# Tuning a nanobody against a winged helix-turn-helix regulator

The target is a winged helix-turn-helix transcriptional regulator from an Actinomycetes bacterium.

Target sequence: MGDPSRLRILELLRGEGELAVGDLVARLGLAQPKVSNHLACLRWCGFVASRREQRAVYYRIPDKRVVDMLGLAHALLEDNEEHVAACCRIEER

Starting nanobody, numbered sequentially along the chain: QVQLVESGGGLVQPGGSLRLSCVASGFTSDTYVDNWFRQAPGKEREFVAGVYSHYGNTYYADSVKGRFTVSRDDAKNTVYLQMNSLKPEDTGVYYCKRFDYSSGEPLWGQGTQVTVSS

Structure prediction before any mutation:
Amino acid sequence: MGDPSRLRILELLRGEGELAVGDLVARLGLAQPKVSNHLACLRWCGFVASRREQRAVYYRIPDKRVVDMLGLAHALLEDNEEHVAACCRIEER
Amino acid sequence: QVQLVESGGGLVQPGGSLRLSCVASGFTSDTYVDNWFRQAPGKEREFVAGVYSHYGNTYYADSVKGRFTVSRDDAKNTVYLQMNSLKPEDTGVYYCKRFDYSSGEPLWGQGTQVTVSS
């Protein structure tokens, strides 16, 4: 879970619910084999699940605790934006 | 009976504003994301904005950042899309969507037409 691309995949899925592989490739700007490898790792670890519909494969976050954790983390960072910025300025002095 | 109903579409001049509403009814889940999508004639449906059920998380497509604002009124079970500085390329049918993380099922509204033209 330390790879920025895997975190970005989870954030996209959290924001939209589910996405096809083609949508993820377009949004990430990465080569499709790289996106597929990230999805395979995330799927193996249980962070994403897939389903097939016609000619597309869709991915989603199956565990709502993961969705809530990401949402909480983002809210915490947003609440502290001014304090974090002020902290960095103090450190630089 | 679970439903999403959009309203607020219309014809507006470039630079104008519209506010779309999406009323949700019949839902009992507490973990979901509400999205706005749009589809221009002959194009694929594209993501516009989203708001998560908790924590005030919002999401925007790059093409609408700074111009559109998504919000939610939990008391009215309503999601809003405030569209400012509208451009002709914003023209299309705007759809409300809810994705319920408990069921893993998306639900779509019927759409409301937005036309930006002089």

All structures and binding effects described here are computer predictions, not laboratory measurements.

1. If we change the binder's tyrosine 52 to phenylalanine, tyrosine 59 to valine and phenylalanine 99 to lysine, predicted binding weakens. In CDR2, Tyr52 and Tyr59 hydrogen-bond to target Asp68 and Arg14, while Phe99 in CDR3 rests against target Gly17, Glu18 and Arg60. The replacements can't make those bonds or supply that last ring. No reliable pose emerges, and the starting design stays.

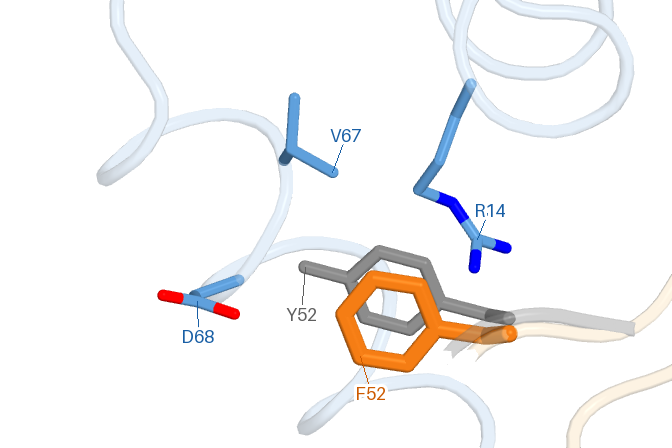
Tyrosine 52 to phenylalanine, overlaid on the earlier pose, with the old side chain gray, the new one orange and target Arg14, Val67 and Asp68 blue. These views use one predicted model apiece and draw its polar contacts as dashes; some don't hold up in repeat predictions, and the text doesn't count them.

2. So here's the deal with valine 33 to glutamine, tyrosine 55 to leucine and glycine 104 to asparagine: the variant is predicted to bind worse. Val33 in CDR1 sits against target Gly15, and Tyr55 in CDR2 covers target Asp68, Gly71 and Leu72. Gly104 in CDR3 only grazes the target. Lost nonpolar packing could be responsible, but there is no trustworthy pose to check.

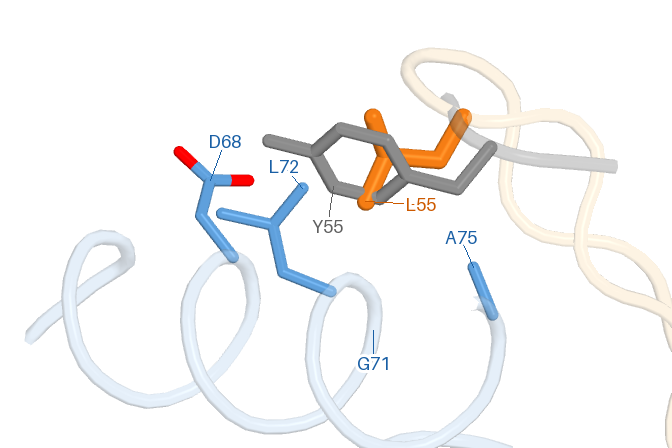
Tyrosine 55 to leucine, beside target Asp68, Gly71, Leu72 and Ala75.

3. Here histidine 54 to lysine and tyrosine 101 to phenylalanine raise predicted binding. In CDR2, His54 hardly reaches target Asp68, whereas the longer, positive lysine forms a salt bridge with it. In CDR3, Phe101 gives up hydrogen bonds to the target backbone at Leu13, Arg14 and Gly17 but still packs against Arg14, Gly17 and Val67. The new charge pair may outweigh that loss. Both changes carry forward.

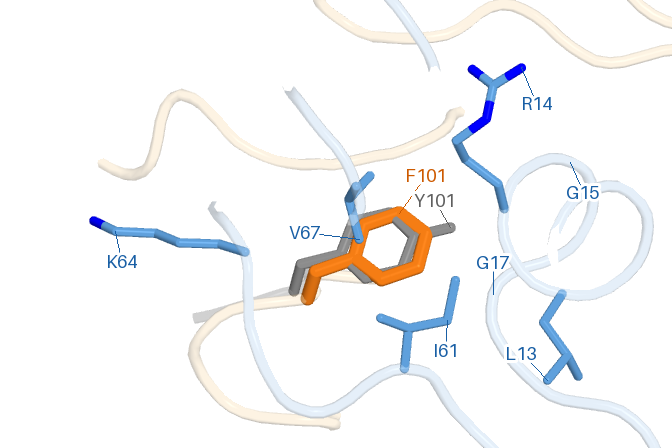
Tyrosine 101 to phenylalanine, among target residues including Leu13, Arg14, Gly17 and Val67.

4. Taken as a whole, the variant with asparagine 57 to arginine, phenylalanine 101 to lysine and glycine 104 to leucine is expected to bind far less tightly than the best design so far. Asn57 in CDR2 hydrogen-bonds to target Arg14 and the Gly71 backbone, and Phe101 also touches Arg14. Putting positive charges at both positions plausibly repels that arginine, though the model can't place this variant with confidence.

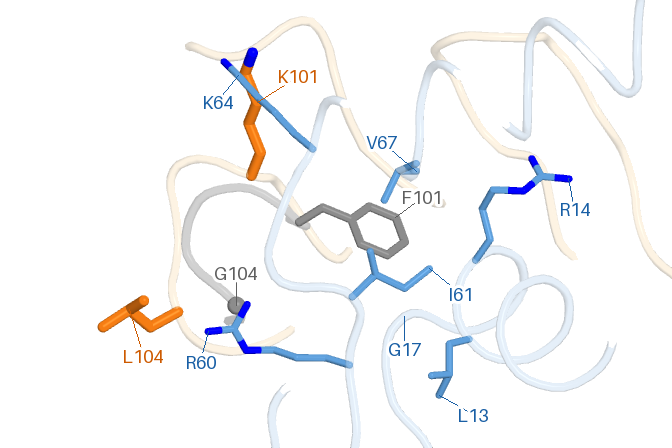
Phenylalanine 101 to lysine and glycine 104 to leucine, overlaid on the earlier pose near target Arg14, Arg60 and Val67.

5. The trio of asparagine 35 to lysine, lysine 97 to methionine and serine 102 to glycine is worth a look, because it sharply impairs predicted binding. Asn35 in CDR1 and Lys97 in CDR3 hydrogen-bond to the target backbone at Gly15 and Glu16, where a helix ends. Ser102 only brushes target Lys64. Methionine can't donate such a bond and lysine may crowd position 35, but no convincing pose confirms either idea.

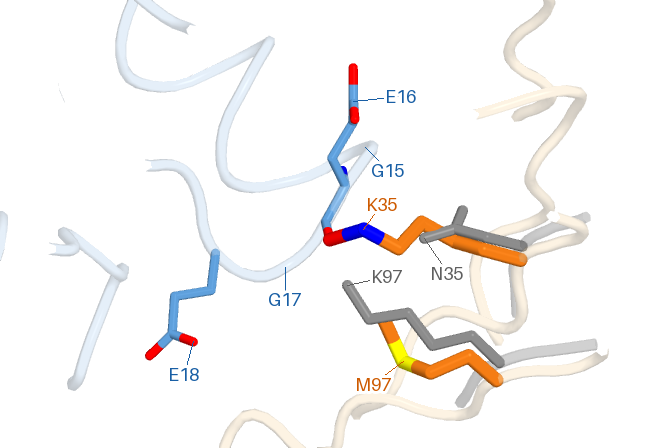
Asparagine 35 to lysine and lysine 97 to methionine, near target Gly15, Glu16, Gly17 and Glu18.

6. If we change threonine 31 to glutamine and tyrosine 52 to lysine, predicted binding weakens greatly. Thr31 in CDR1 lies against target Lys64 and Val67, and Tyr52 packs on Val67 while bonding to Asp68. Long, flexible, polar side chains may suit that valine poorly, although the variant's pose is too uncertain to tell.

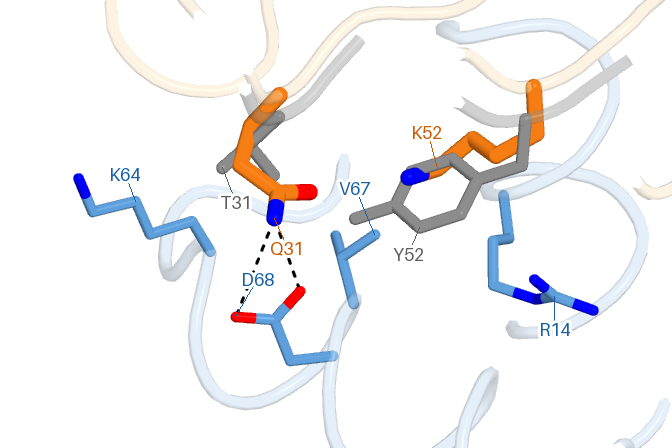
Tyrosine 52 to lysine and threonine 31 to glutamine, near target Arg14, Lys64, Val67 and Asp68.

7. So here's the deal with valine 33 to glutamate, tyrosine 59 to lysine and phenylalanine 101 to tryptophan: modelled binding is much worse. Val33 touches target Gly15 and Glu16, and Tyr59 touches target Arg14, so both new charges could face their own kind. Tryptophan may also outgrow the space Phe101 fills. Without a dependable pose, these remain guesses.

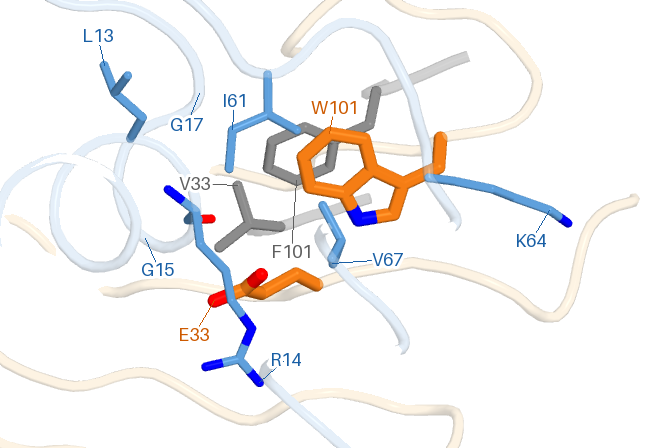
Phenylalanine 101 to tryptophan and valine 33 to glutamate, near target Arg14, Gly15, Gly17 and Val67.

8. Here tyrosine 52 to phenylalanine and phenylalanine 101 to tyrosine lower predicted binding. Phe52 keeps its contact with target Val67 but loses the hydrogen bond to Asp68. Tyr101 regains its bonds to the target backbone at Leu13, Arg14 and Gly17. Restoring them isn't enough in this pairing, perhaps because burying a hydroxyl costs about as much as its bonds return.

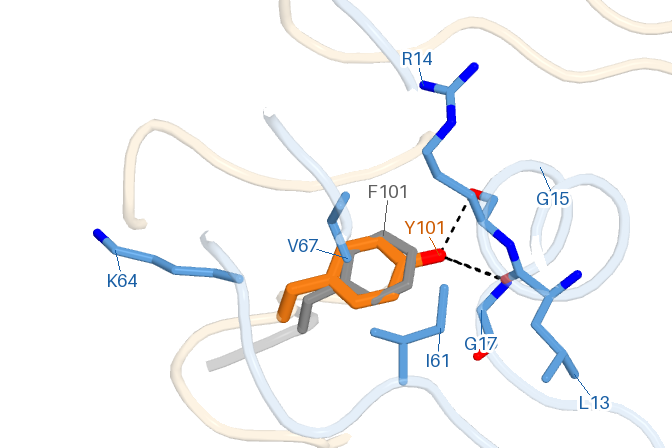
Phenylalanine 101 to tyrosine, among target residues including Leu13, Arg14, Gly17 and Val67.

9. Taken together, tyrosine 59 to phenylalanine and phenylalanine 99 to tryptophan are expected to give tighter binding than the best design so far. Phe59 drops the hydrogen bond to target Arg14 but stays against Arg14 and Gly15. Trp99 meets the same target Gly17, Glu18 and Arg60 as before. Its broader ring may cover this loop and strand better, though the contacts don't reveal which change helps. Both are kept.

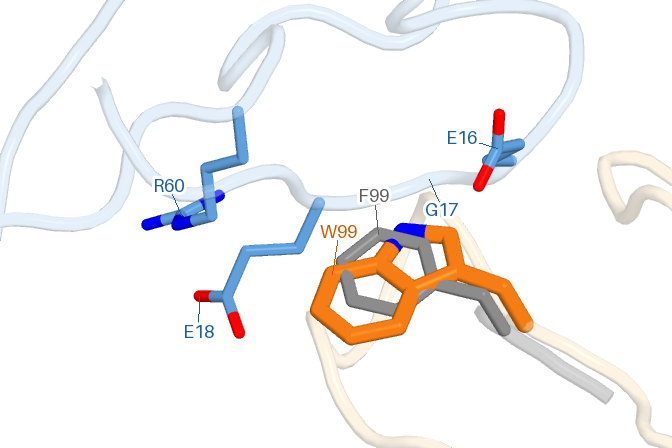
Phenylalanine 99 to tryptophan, beside target Glu16, Gly17, Glu18 and Arg60.

10. The pairing of tryptophan 99 to threonine and serine 102 to tyrosine is worth a look, because it severely impairs computed binding. Threonine is probably too small to span target Gly17, Glu18 and Arg60 as Trp99 does, while tyrosine adds bulk where Ser102 merely skims target Lys64. The model finds no credible pose.

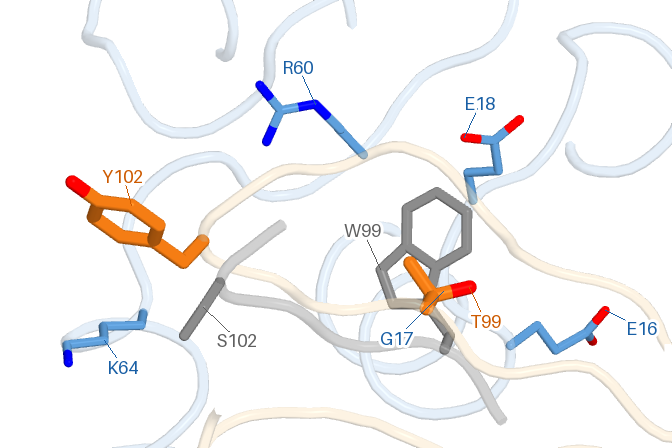
Tryptophan 99 to threonine and serine 102 to tyrosine, near target Gly17, Glu18, Arg60 and Lys64.

11. If we change tyrosine 55 to leucine and serine 102 to tyrosine, predicted binding weakens. Leu55 still touches target Gly71 and Leu72 but no longer Asp68, and binder Asn57 loses its bond to the Gly71 backbone. Tyr102 gains little at target Lys64. Since this variant holds a pose with Tyr102, losing Trp99 looks like the bigger problem in the previous one.

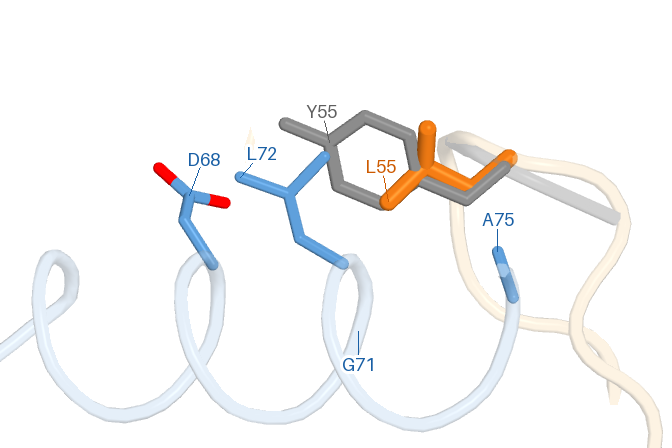
Tyrosine 55 to leucine, beside target Asp68, Gly71, Leu72 and Ala75.

12. So here's the deal with asparagine 57 to histidine and tryptophan 99 to glutamine: the variant is predicted to bind worse. His57 hydrogen-bonds to target Arg14 and Glu78, giving up the Gly71 backbone bond. Gln99 retains only target Gly17, and binder Tyr52 and Tyr55 both let go of target Asp68. New CDR1 contacts, including a salt bridge from Asp30 to target Lys64, apparently don't compensate.

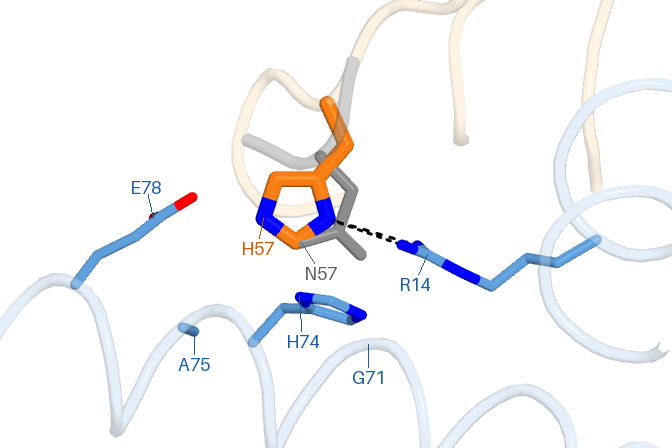
Asparagine 57 to histidine, near target Arg14, Gly71, His74 and Glu78.

13. Here tyrosine 55 to glycine and serine 102 to isoleucine lower predicted binding a great deal. Ile102 packs against target Lys64, but Gly55 makes no lasting contact, leaving the helix patch at target Asp68, Gly71 and Leu72 without its ring. Binder Asn57 also leaves Gly71, and binder Lys54 ends up near the like-charged target Lys64. Tyr55 seems to steady CDR2 against this helix.

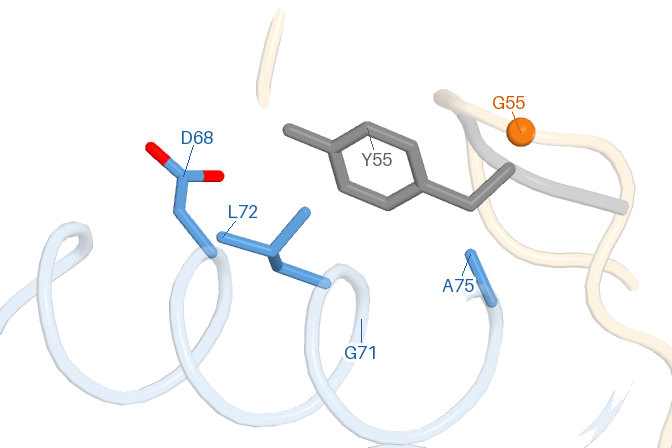
Tyrosine 55 to glycine, beside target Asp68, Gly71, Leu72 and Ala75.

14. Taken as a whole, the variant with tyrosine 52 to serine, asparagine 57 to aspartate and lysine 97 to arginine is expected to bind more tightly than the best design so far. Asp57 turns a hydrogen bond with target Arg14 into a salt bridge, though it leaves Gly71 and sits near the negative Glu78. Ser52 surrenders target Val67 and Asp68, while Arg97 keeps the bond to the target's Glu16 backbone. Binder Thr31 picks up Val67, and binder Asp30 pairs with target Lys64. The new salt bridges plausibly outweigh the losses, and all three changes carry forward.

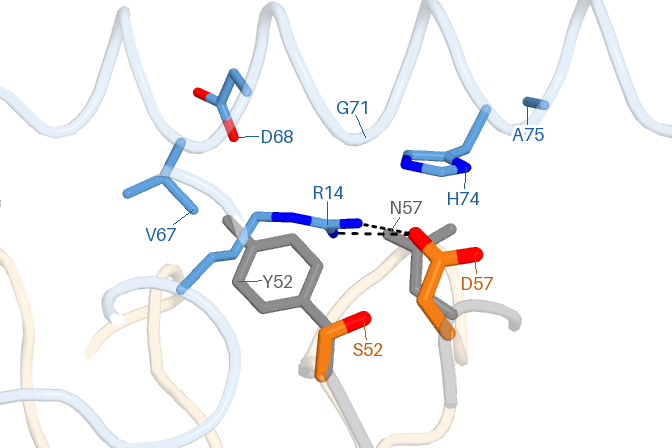
Asparagine 57 to aspartate and tyrosine 52 to serine, near target Arg14, Val67, Asp68 and Gly71.

15. The combination of asparagine 35 to histidine and lysine 54 to tyrosine is worth a look, because it badly impairs predicted binding. His35 keeps the bond to the target's Gly15 backbone and adds contact with Glu16, but binder Val33 loses Gly15. Tyr54 can only lean on target Asp68, where lysine made a salt bridge. That lost charge pair and crowding near Gly15 may both contribute.

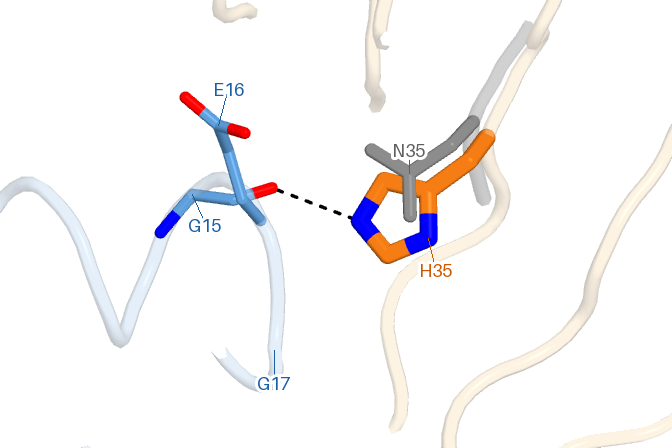
Asparagine 35 to histidine, beside target Gly15, Glu16 and Gly17.

16. If we change tyrosine 32 to threonine, phenylalanine 59 to tyrosine and arginine 97 to lysine, predicted binding weakens. Position 32 in CDR1 has no stable target contact either way, and Lys97 makes the same backbone bond as arginine. Tyr59 recovers its hydrogen bond to target Arg14, but both it and binder Asp57 stop packing against that residue. Close packing on Arg14 may matter more than the hydroxyl.

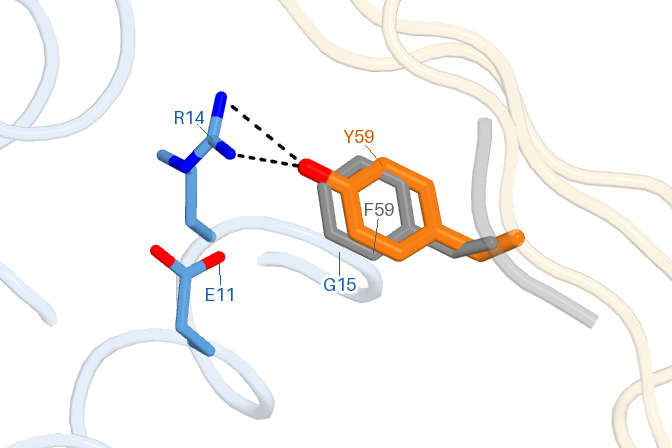
Phenylalanine 59 to tyrosine, near target Glu11, Arg14 and Gly15.

17. So here's the deal with threonine 31 to valine, aspartate 57 to glutamate and phenylalanine 59 to leucine: modelled binding is worse. Val31 preserves threonine's contacts, and Glu57 keeps the salt bridge to target Arg14 while adding a hydrogen bond to His74. Leu59 touches target Gly15 but not Arg14. That is the one visible loss, hinting that a flat ring suits the arginine better.

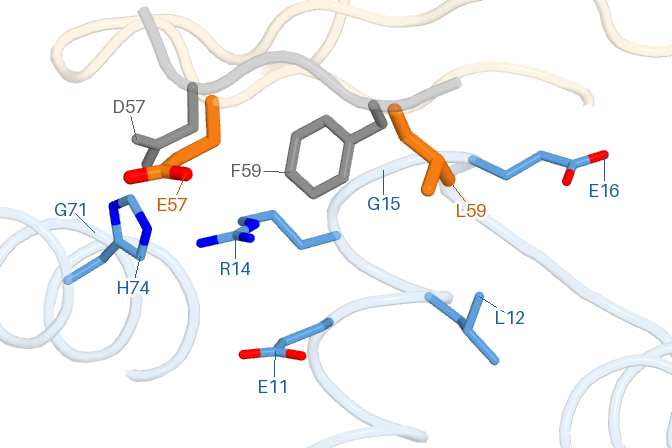
Aspartate 57 to glutamate and phenylalanine 59 to leucine, near target Arg14, Gly15 and His74.

18. Here asparagine 35 to arginine, serine 52 to tyrosine and tyrosine 55 to tryptophan lower predicted binding steeply. Arg35 gains a salt bridge to target Glu16, while Tyr52 and Trp55 bond to the target backbone at Gly15 and Asp68. Yet binder Val33, framework Phe47 and Asp57 lose their packing on target Gly15, Glu16 and Arg14, respectively. The larger side chains may be prying their neighbors off the target.

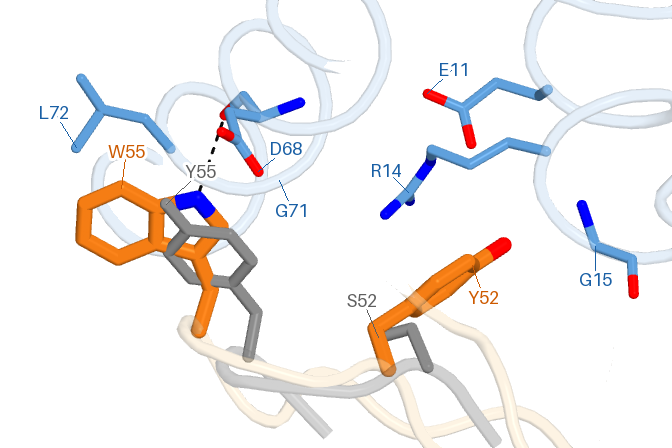
Tyrosine 55 to tryptophan and serine 52 to tyrosine, near target Arg14, Gly15, Asp68, Gly71 and Leu72.

19. Taken together, aspartate 30 to glutamate and arginine 97 to glutamine are expected to give far weaker binding than the best design so far. Glu30 keeps the charge that pairs with target Lys64, whereas Gln97 is shorter than arginine and neutral, so it may lose hold of the target's Glu16 backbone. No clear pose forms, leaving the cause unsettled.

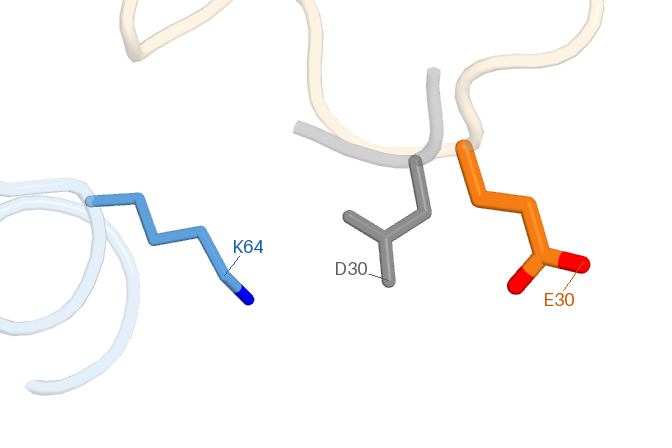
Aspartate 30 to glutamate, overlaid on the earlier pose beside target Lys64.

The overall best is variant 14, which carries Ser52, Lys54, Asp57, Phe59, Arg97, Trp99 and Phe101 as its changes. It is predicted to bind far better than the starting design, with moderate confidence in the modelled interface.

Final sequence: QVQLVESGGGLVQPGGSLRLSCVASGFTSDTYVDNWFRQAPGKEREFVAGVSSKYGDTFYADSVKGRFTVSRDDAKNTVYLQMNSLKPEDTGVYYCRRWDFSSGEPLWGQGTQVTVSS

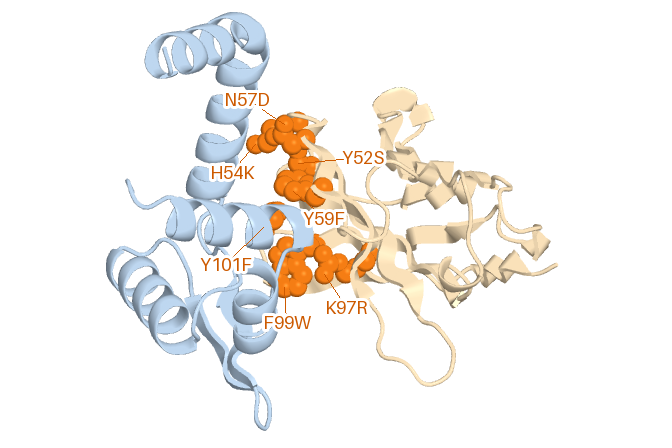
The final complex, with the target pale blue, the binder pale orange and the side chains that differ from the start as orange spheres.

So what does this target want? Because the changes came in groups, each preference is an inference. The predictions favor aromatic rings over the target's exposed glycines and their neighbors: binder Tyr55 on Asp68, Gly71 and Leu72, Phe59 on Arg14 and Gly15, Trp99 on Gly17, Glu18 and Arg60, and Phe101 on Arg14, Gly17 and Val67.

Around those rings, they favor complementary charges, with binder Asp30 facing target Lys64, Lys54 facing Asp68 and Asp57 facing Arg14. At the helix end formed by target Gly15 and Glu16, they favor a compact Val33, a small hydrogen-bond donor in Asn35 and a long, positive donor at 97. Binder Thr31 covers target Val67, and position 52 can be as small as serine.

The predictions argue against giving up the rings at 55, 59, 99 or 101, placing positive charge beside target Arg14, enlarging 33 or 35, and neutralizing 54 or 97. Above all, they discourage buying extra hydrogen bonds at the cost of packing around target Arg14, Gly15 and Glu16.